The target is a DUF6527 family protein from an unclassified Deinococcus, possibly a single domain of it.

Target sequence: MTGPYPLIVAELLPGRENDPVQLRLPDGRVLDMGGAPIGTAFEIPQDSPQLQYWYRLRSAEYDRDHAASRGMYLIKVPCGLWFSPDKHVTPVTGVPADRHGWTVTGTLEDLTVSPSVAMNAGHEFGWHGWIGVNGTPPGRLSRDLDGRPF

Starting minibinder sequence: MSLTELQYEAAREYIEKRFPGYDVDTLRILSDEEAEEYTDDEDAKVLVAKSKDGKNAFTAFAKPNGELIIMVNVGGSQGIDFLNVNKNSRR

This is the structural model for those sequences.
Amino acid sequence: MTGPYPLIVAELLPGRENDPVQLRLPDGRVLDMGGAPIGTAFEIPQDSPQLQYWYRLRSAEYDRDHAASRGMYLIKVPCGLWFSPDKHVTPVTGVPADRHGWTVTGTLEDLTVSPSVAMNAGHEFGWHGWIGVNGTPPGRLSRDLDGRPF
Amino acid sequence: MSLTELQYEAAREYIEKRFPGYDVDTLRILSDEEAEEYTDDEDAKVLVAKSKDGKNAFTAFAKPNGELIIMVNVGGSQGIDFLNVNKNSRR
């Protein structure tokens, strides 16, 4: 299937630090994040033990810049990677910090993210697309803008 | 092969197939002392690699349950993926 892809709003299930990260989809299926379909998305709670590695890799700079970040999202984009539309998720050498992130509106059901999302965009297995803007309805992921077949 | 060795080989293959801008020959398992900067979980191993231009990092957490949590920088954002070595045995 090619885009636009609906976001599939999932619930992060409770678990311990070394438990698999499991999601409940709207149709009732329980899946690991690795097996979730394209478009699966969820809101990361502030203190999820099974995502502790994710929280710790968010640098101290990220925590300061976001002032106790809330409502973080993880979204499985069409190339199969999970994307977080937060500001300053990862510093990029030579790019000012105020240009590292996205403007996010809505909830996952009607999400918009601006500017475009480029995940490994120079590579065959990447994705470059829109979320909820520029002809892509809110709460959806566009097909790839750079000619990939998804 | 040990679980850690299987996870290392899975990470190596992943980089080769998905991330040609990364230098797979820099992929290494961190010492326990080095890994402390990444996680408090003494049972997990940390794998790192660098991009060929040296500006970006690949990090993976090899959990004792067989899960490999991949965190890679791609064009100013962090891409996250998950592999399960036990479910993806090549046998």

However plausible, all the structures and binding effects here are predictions, not measurements.

## Variant S77N

Q: In the starting binder, our first reference, the strand residue Ser77 rests against the target's Phe83 and Trp102. How would you characterise the predicted effect of S77N?

A: Favourable: predicted binding improves. Asn77 packs against the target's Trp102 and Met119 and hydrogen-bonds to the backbone of Ala118. Its longer side chain probably reaches a polar partner that serine cannot. This variant becomes the reference.

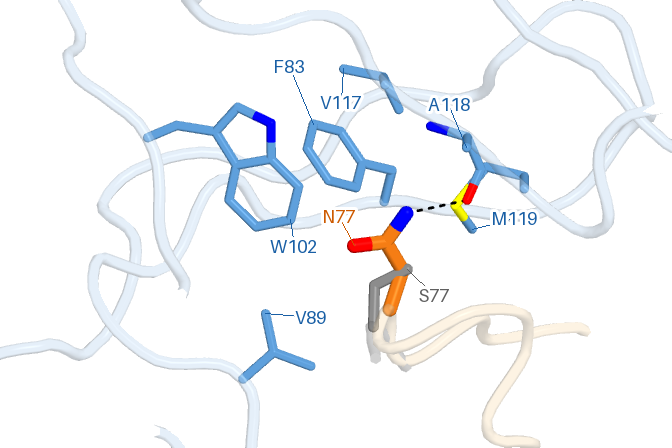
S77N, with the old side chain gray, the new one orange, and target residues including Phe83, Trp102, Ala118 and Met119 blue. Each close-up shows one of several predicted models, with close polar atoms joined by dashes; some don't hold up in repeat predictions, and the text doesn't count them.

## Variant D81Y

Q: The binder's Asp81, on the same strand, lies against the target's Leu81. Does D81Y improve predicted binding?

A: No, it is roughly neutral. Tyr81 only grazes the target's Gly80 and Leu81, so the ring seems to find little surface to cover. Asp81 stays.

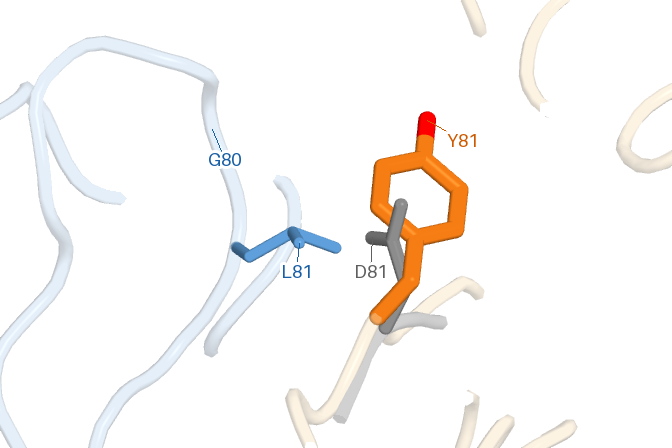
D81Y beside the target's Gly80 and Leu81.

## Variant N77L

Q: The binder's Asn77 touches the target's Trp102 and Met119 and bonds to the Ala118 backbone. In your opinion, does N77L push predicted affinity up or down?

A: Down. Leu77 contacts the target's Phe83, Trp102, Ala118 and Met119, but its side chain cannot hydrogen-bond. That bond apparently matters more than extra packing, even among hydrophobic neighbours. Asn77 stays.

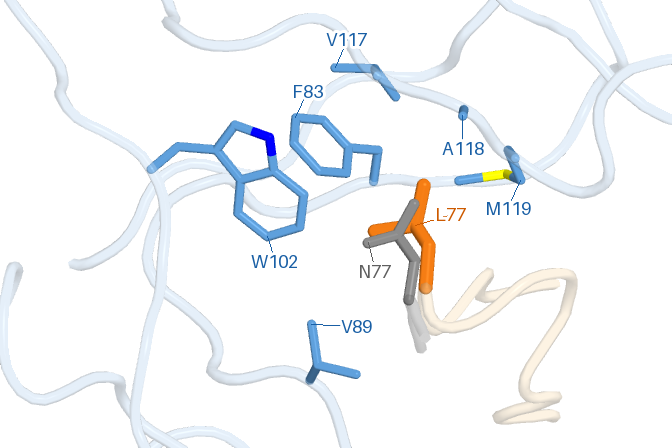
N77L among the target's Phe83, Trp102, Ala118 and Met119.

## Variant I80Y

Q: The binder's Ile80 packs against the target's Trp54 and Trp82, and its backbone hydrogen-bonds to that of Trp82. Is modelled binding worse or better with I80Y?

A: Worse. Tyr80 keeps the same partners and the backbone bond, so the contacts alone do not explain the decline. A large ring with a polar tip may fit less comfortably beside the tryptophans. Ile80 stays.

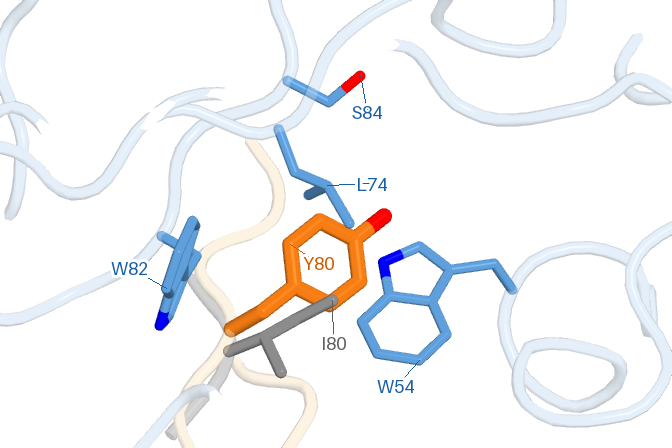
I80Y near the target's Trp54, Leu74 and Trp82.

## Variant N65S/M71F

Q: The binder's Asn65, in a loop, just brushes the target's Pro20, while Met71, on a strand, packs against the target's Leu57. If we introduce N65S/M71F, should we expect the binder to improve?

A: Yes, improvement is expected. Ser65 makes no lasting contact, whereas Phe71 meets Tyr53, Trp54 and Leu57 on a target helix. An aromatic ring plausibly suits that hydrophobic face, but neither mutation is tested alone, so the credit cannot be assigned. Both enter the reference.

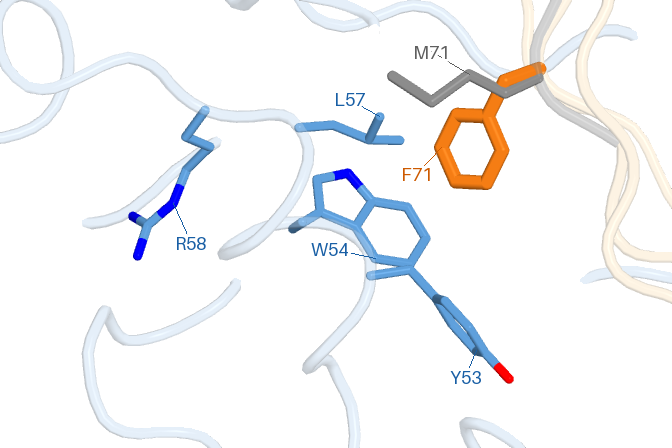
M71F beside the target's Tyr53, Trp54 and Leu57.

## Variant G75D

Q: The binder's Gly75 sits in a loop with no consistent target contact. After G75D, does predicted binding go down?

A: No, it goes up. Asp75 rests on the target's Ala118 and hydrogen-bonds to the backbone of Asn120 and Ala121. A carboxylate is a good acceptor for backbone NH groups, so it probably anchors this target loop. The binder's Asn77 also picks up contact with the target's Phe83. G75D joins the reference.

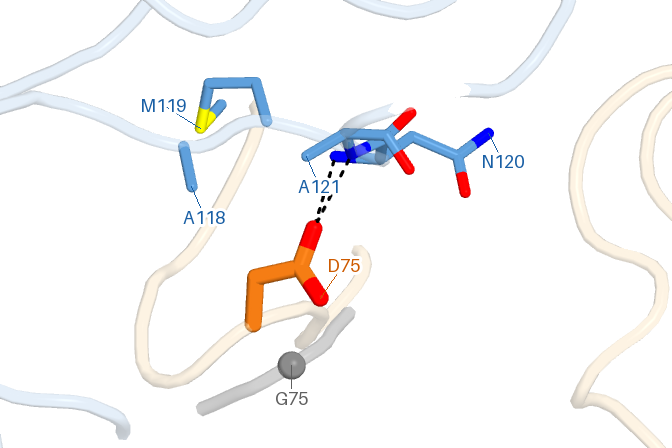
G75D next to the target's Ala118, Met119, Asn120 and Ala121.

## Variant I80A

Q: The binder's Ile80 now packs against the target's Trp54 and keeps its backbone bond to Trp82. What is the predicted effect of I80A?

A: Strongly unfavourable: modelled binding suffers badly. Ala80 retains both contacts, but a methyl group buries much less surface. Other contacts shift too, and the binder's Asp40 loses its salt bridge to the target's Arg56. With tyrosine also faring worse, the site seems to need isoleucine's size and shape. Ile80 stays.

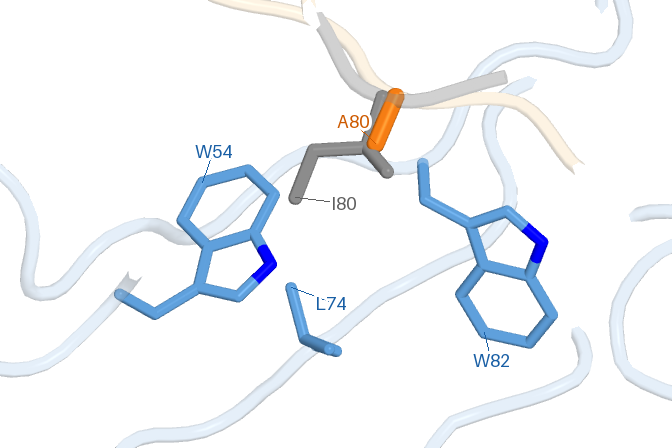
I80A near the target's Trp54, Leu74 and Trp82.

## Variant K63R

Q: The binder's Lys63, on a strand, hydrogen-bonds to the backbone of the target's Asn18. Does K63R improve computed binding?

A: No, it makes little difference. Arg63 forms the same bond, suggesting that either long, positively charged donor will serve. The reference keeps Lys63.

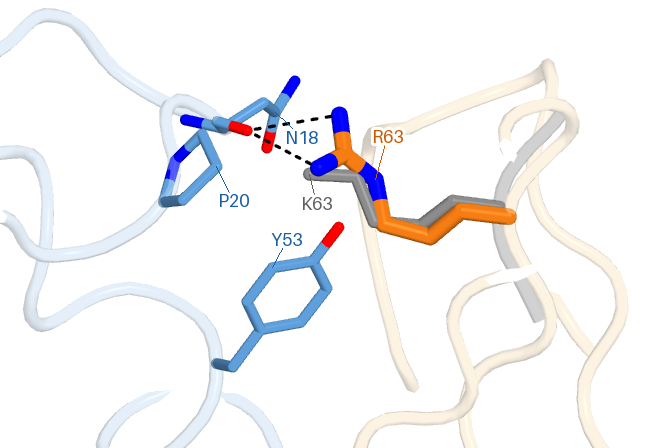
K63R near the target's Asn18, Pro20 and Tyr53.

## Variant P20Q

Q: The binder's Pro20, in the loop after the first helix, leans on the target's His123. Would you say P20Q moves predicted affinity up or down?

A: Down. Gln20 trades that packing for a hydrogen bond to His123. Proline's rigidity may hold the loop in shape, and a bond from a flexible side chain may be poor compensation. Pro20 stays.

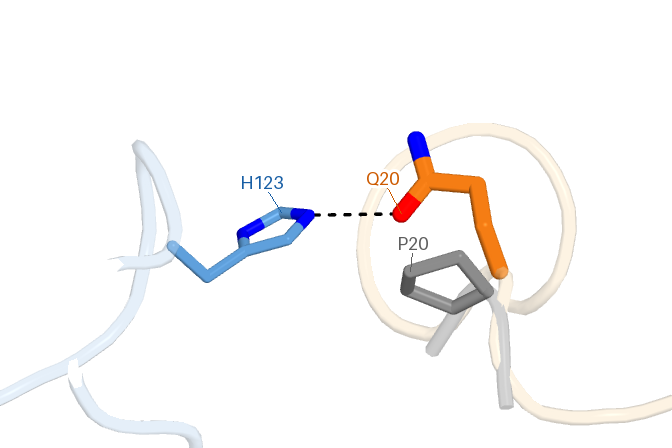
P20Q beside the target's His123.

## Variant F61L

Q: The binder's strand residue Phe61 packs against the target's Tyr53 and Leu57. Is predicted binding worse or better with F61L?

A: Neither; it is about the same. Leu61 keeps only Tyr53, while the binder's Ile69 gains contact with the target's Trp54. Repacking nearby may make up for the smaller side chain. The reference keeps Phe61.

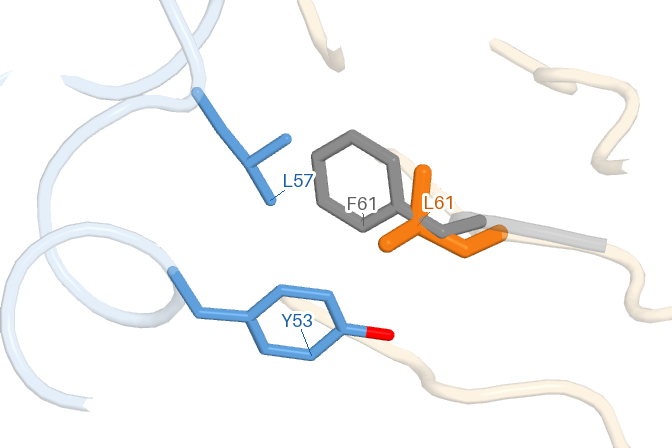
F61L beside the target's Tyr53 and Leu57.

## Variant R18E

Q: The binder's Arg18, in the first helix, packs against the target's Phe125 and bonds through its backbone to Asn120. Should we expect improvement from R18E?

A: No, expect a decline. Glu18 keeps both contacts, though the binder's neighbouring Lys17 loses touch with Phe125. The charge reversal may be responsible, since an aromatic face generally suits a cation better than a carboxylate. Arg18 stays.

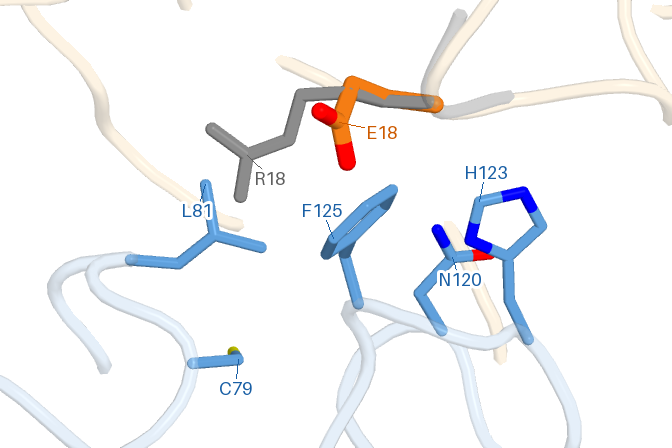
R18E near the target's Cys79, Asn120, His123 and Phe125.

## Variant F19Y

Q: The binder's loop residue Phe19 lies against the target's Asn120. Does predicted binding fall after F19Y?

A: No, it stays about level. Tyr19 makes the same contact, and its hydroxyl appears to find no target partner. The reference keeps Phe19.

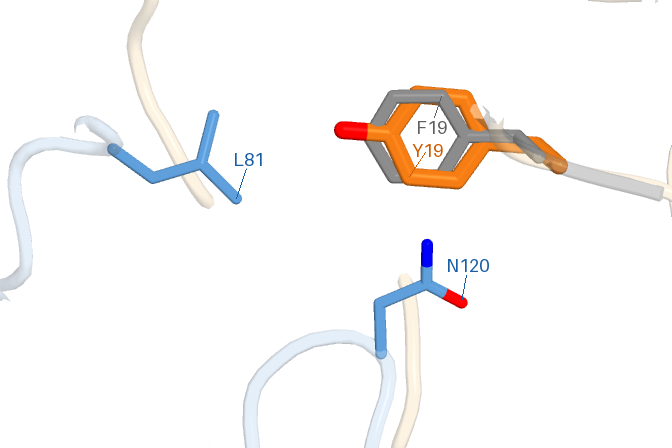
F19Y near the target's Leu81 and Asn120.

## Variant V74I

Q: The binder's Val74, on a strand, touches the target's Asn120. How would you describe the computed effect of V74I?

A: Neutral: predicted binding is essentially unaltered. Ile74 also reaches the target's Met119, but one extra carbon seems to add too little to matter. Val74 stays.

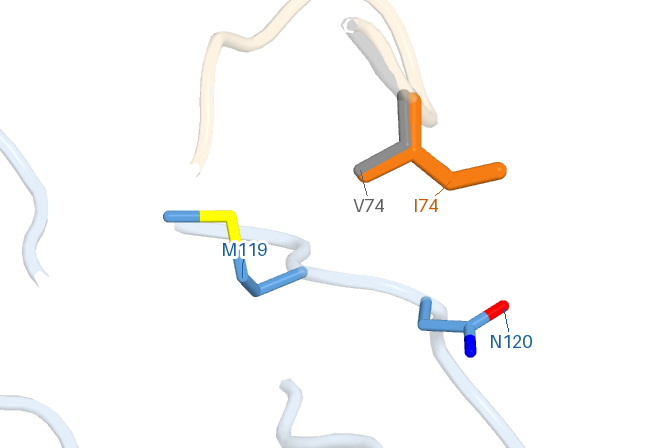
V74I beside the target's Met119 and Asn120.

## Variant K17R

Q: The binder's Lys17, in the first helix, rests on the target's Phe125. Does K17R improve modelled binding?

A: No, it is roughly neutral. Arg17 keeps that contact and adds a bond from its backbone to the target's His123. The two long cations seem interchangeable here, and the reference keeps Lys17.

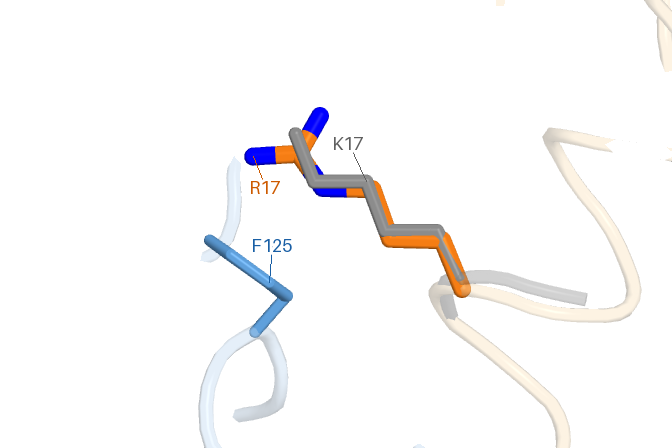
K17R beside the target's Phe125.

## Variant Q78F/F82H

Q: On one binder strand, Gln78 packs against and hydrogen-bonds to the target's Lys87, while Phe82 contacts the target's Met33, Gly34 and Trp82. In your view, does Q78F/F82H send predicted affinity up or down?

A: Down, sharply. Phe78 loses the Lys87 bond and only skims the target's Trp82, Thr90 and Met119. His82 touches the target's Asp32, Met33 and Gly34 and bonds to the Gly34 backbone, but leaves Trp82. Losing either the polar bond or the aromatic packing could be costly, and the two cannot be separated here. Neither mutation is kept.

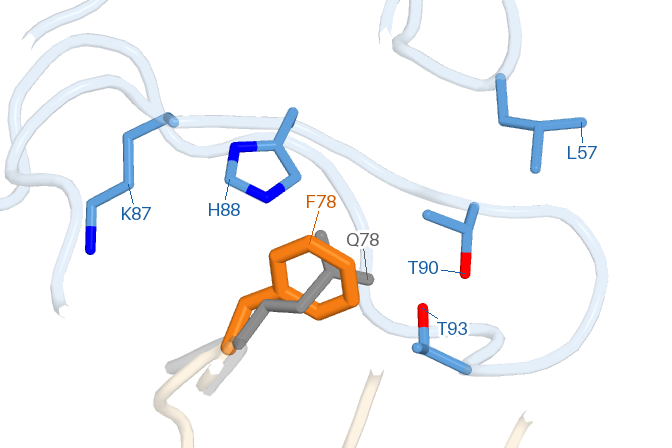
Q78F near the target's Lys87, His88 and Thr90.

## The best design and what the target favours

The best design carries N65S/M71F/G75D/S77N. It is predicted to bind far better than the starting binder, and its interface is modelled with confidence.

Final sequence: MSLTELQYEAAREYIEKRFPGYDVDTLRILSDEEAEEYTDDEDAKVLVAKSKDGKNAFTAFAKPSGELIIFVNVDGNQGIDFLNVNKNSRR

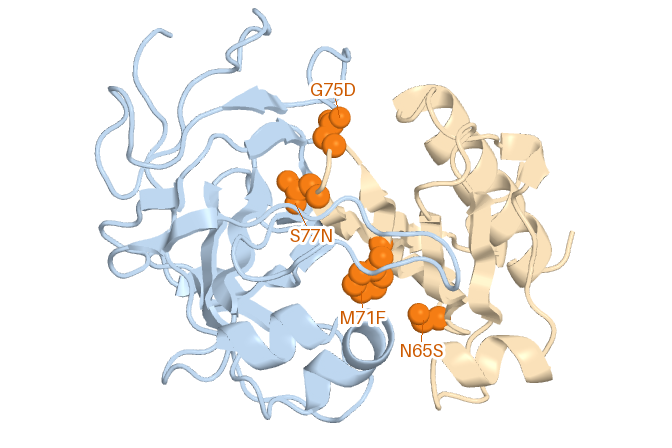
The whole final complex, with the target pale blue, the binder pale orange and the side chains that differ from the start as orange spheres.

The predictions favour short polar side chains that bond to the target's backbone from Ala118 to Ala121: asparagine at binder position 77 and aspartate at 75. They also favour hydrophobic cover for the target's Tyr53, Trp54 and Leu57. Isoleucine at binder position 80 suits Trp54 while bonding backbone to backbone with Trp82. Phenylalanine at 71 looks helpful, though it is tested only alongside Ser65, and position 61 accepts phenylalanine or leucine.

Around these, the predictions favour keeping the binder's Arg18 against the target's Phe125, its Pro20 against His123, and its Gln78 and Phe82 as a pair. Conservative swaps at binder positions 17, 19, 63 and 74 change little, as does tyrosine at 81. They argue against leucine at 77, alanine or tyrosine at 80, glutamate at 18, glutamine at 20 and Q78F/F82H.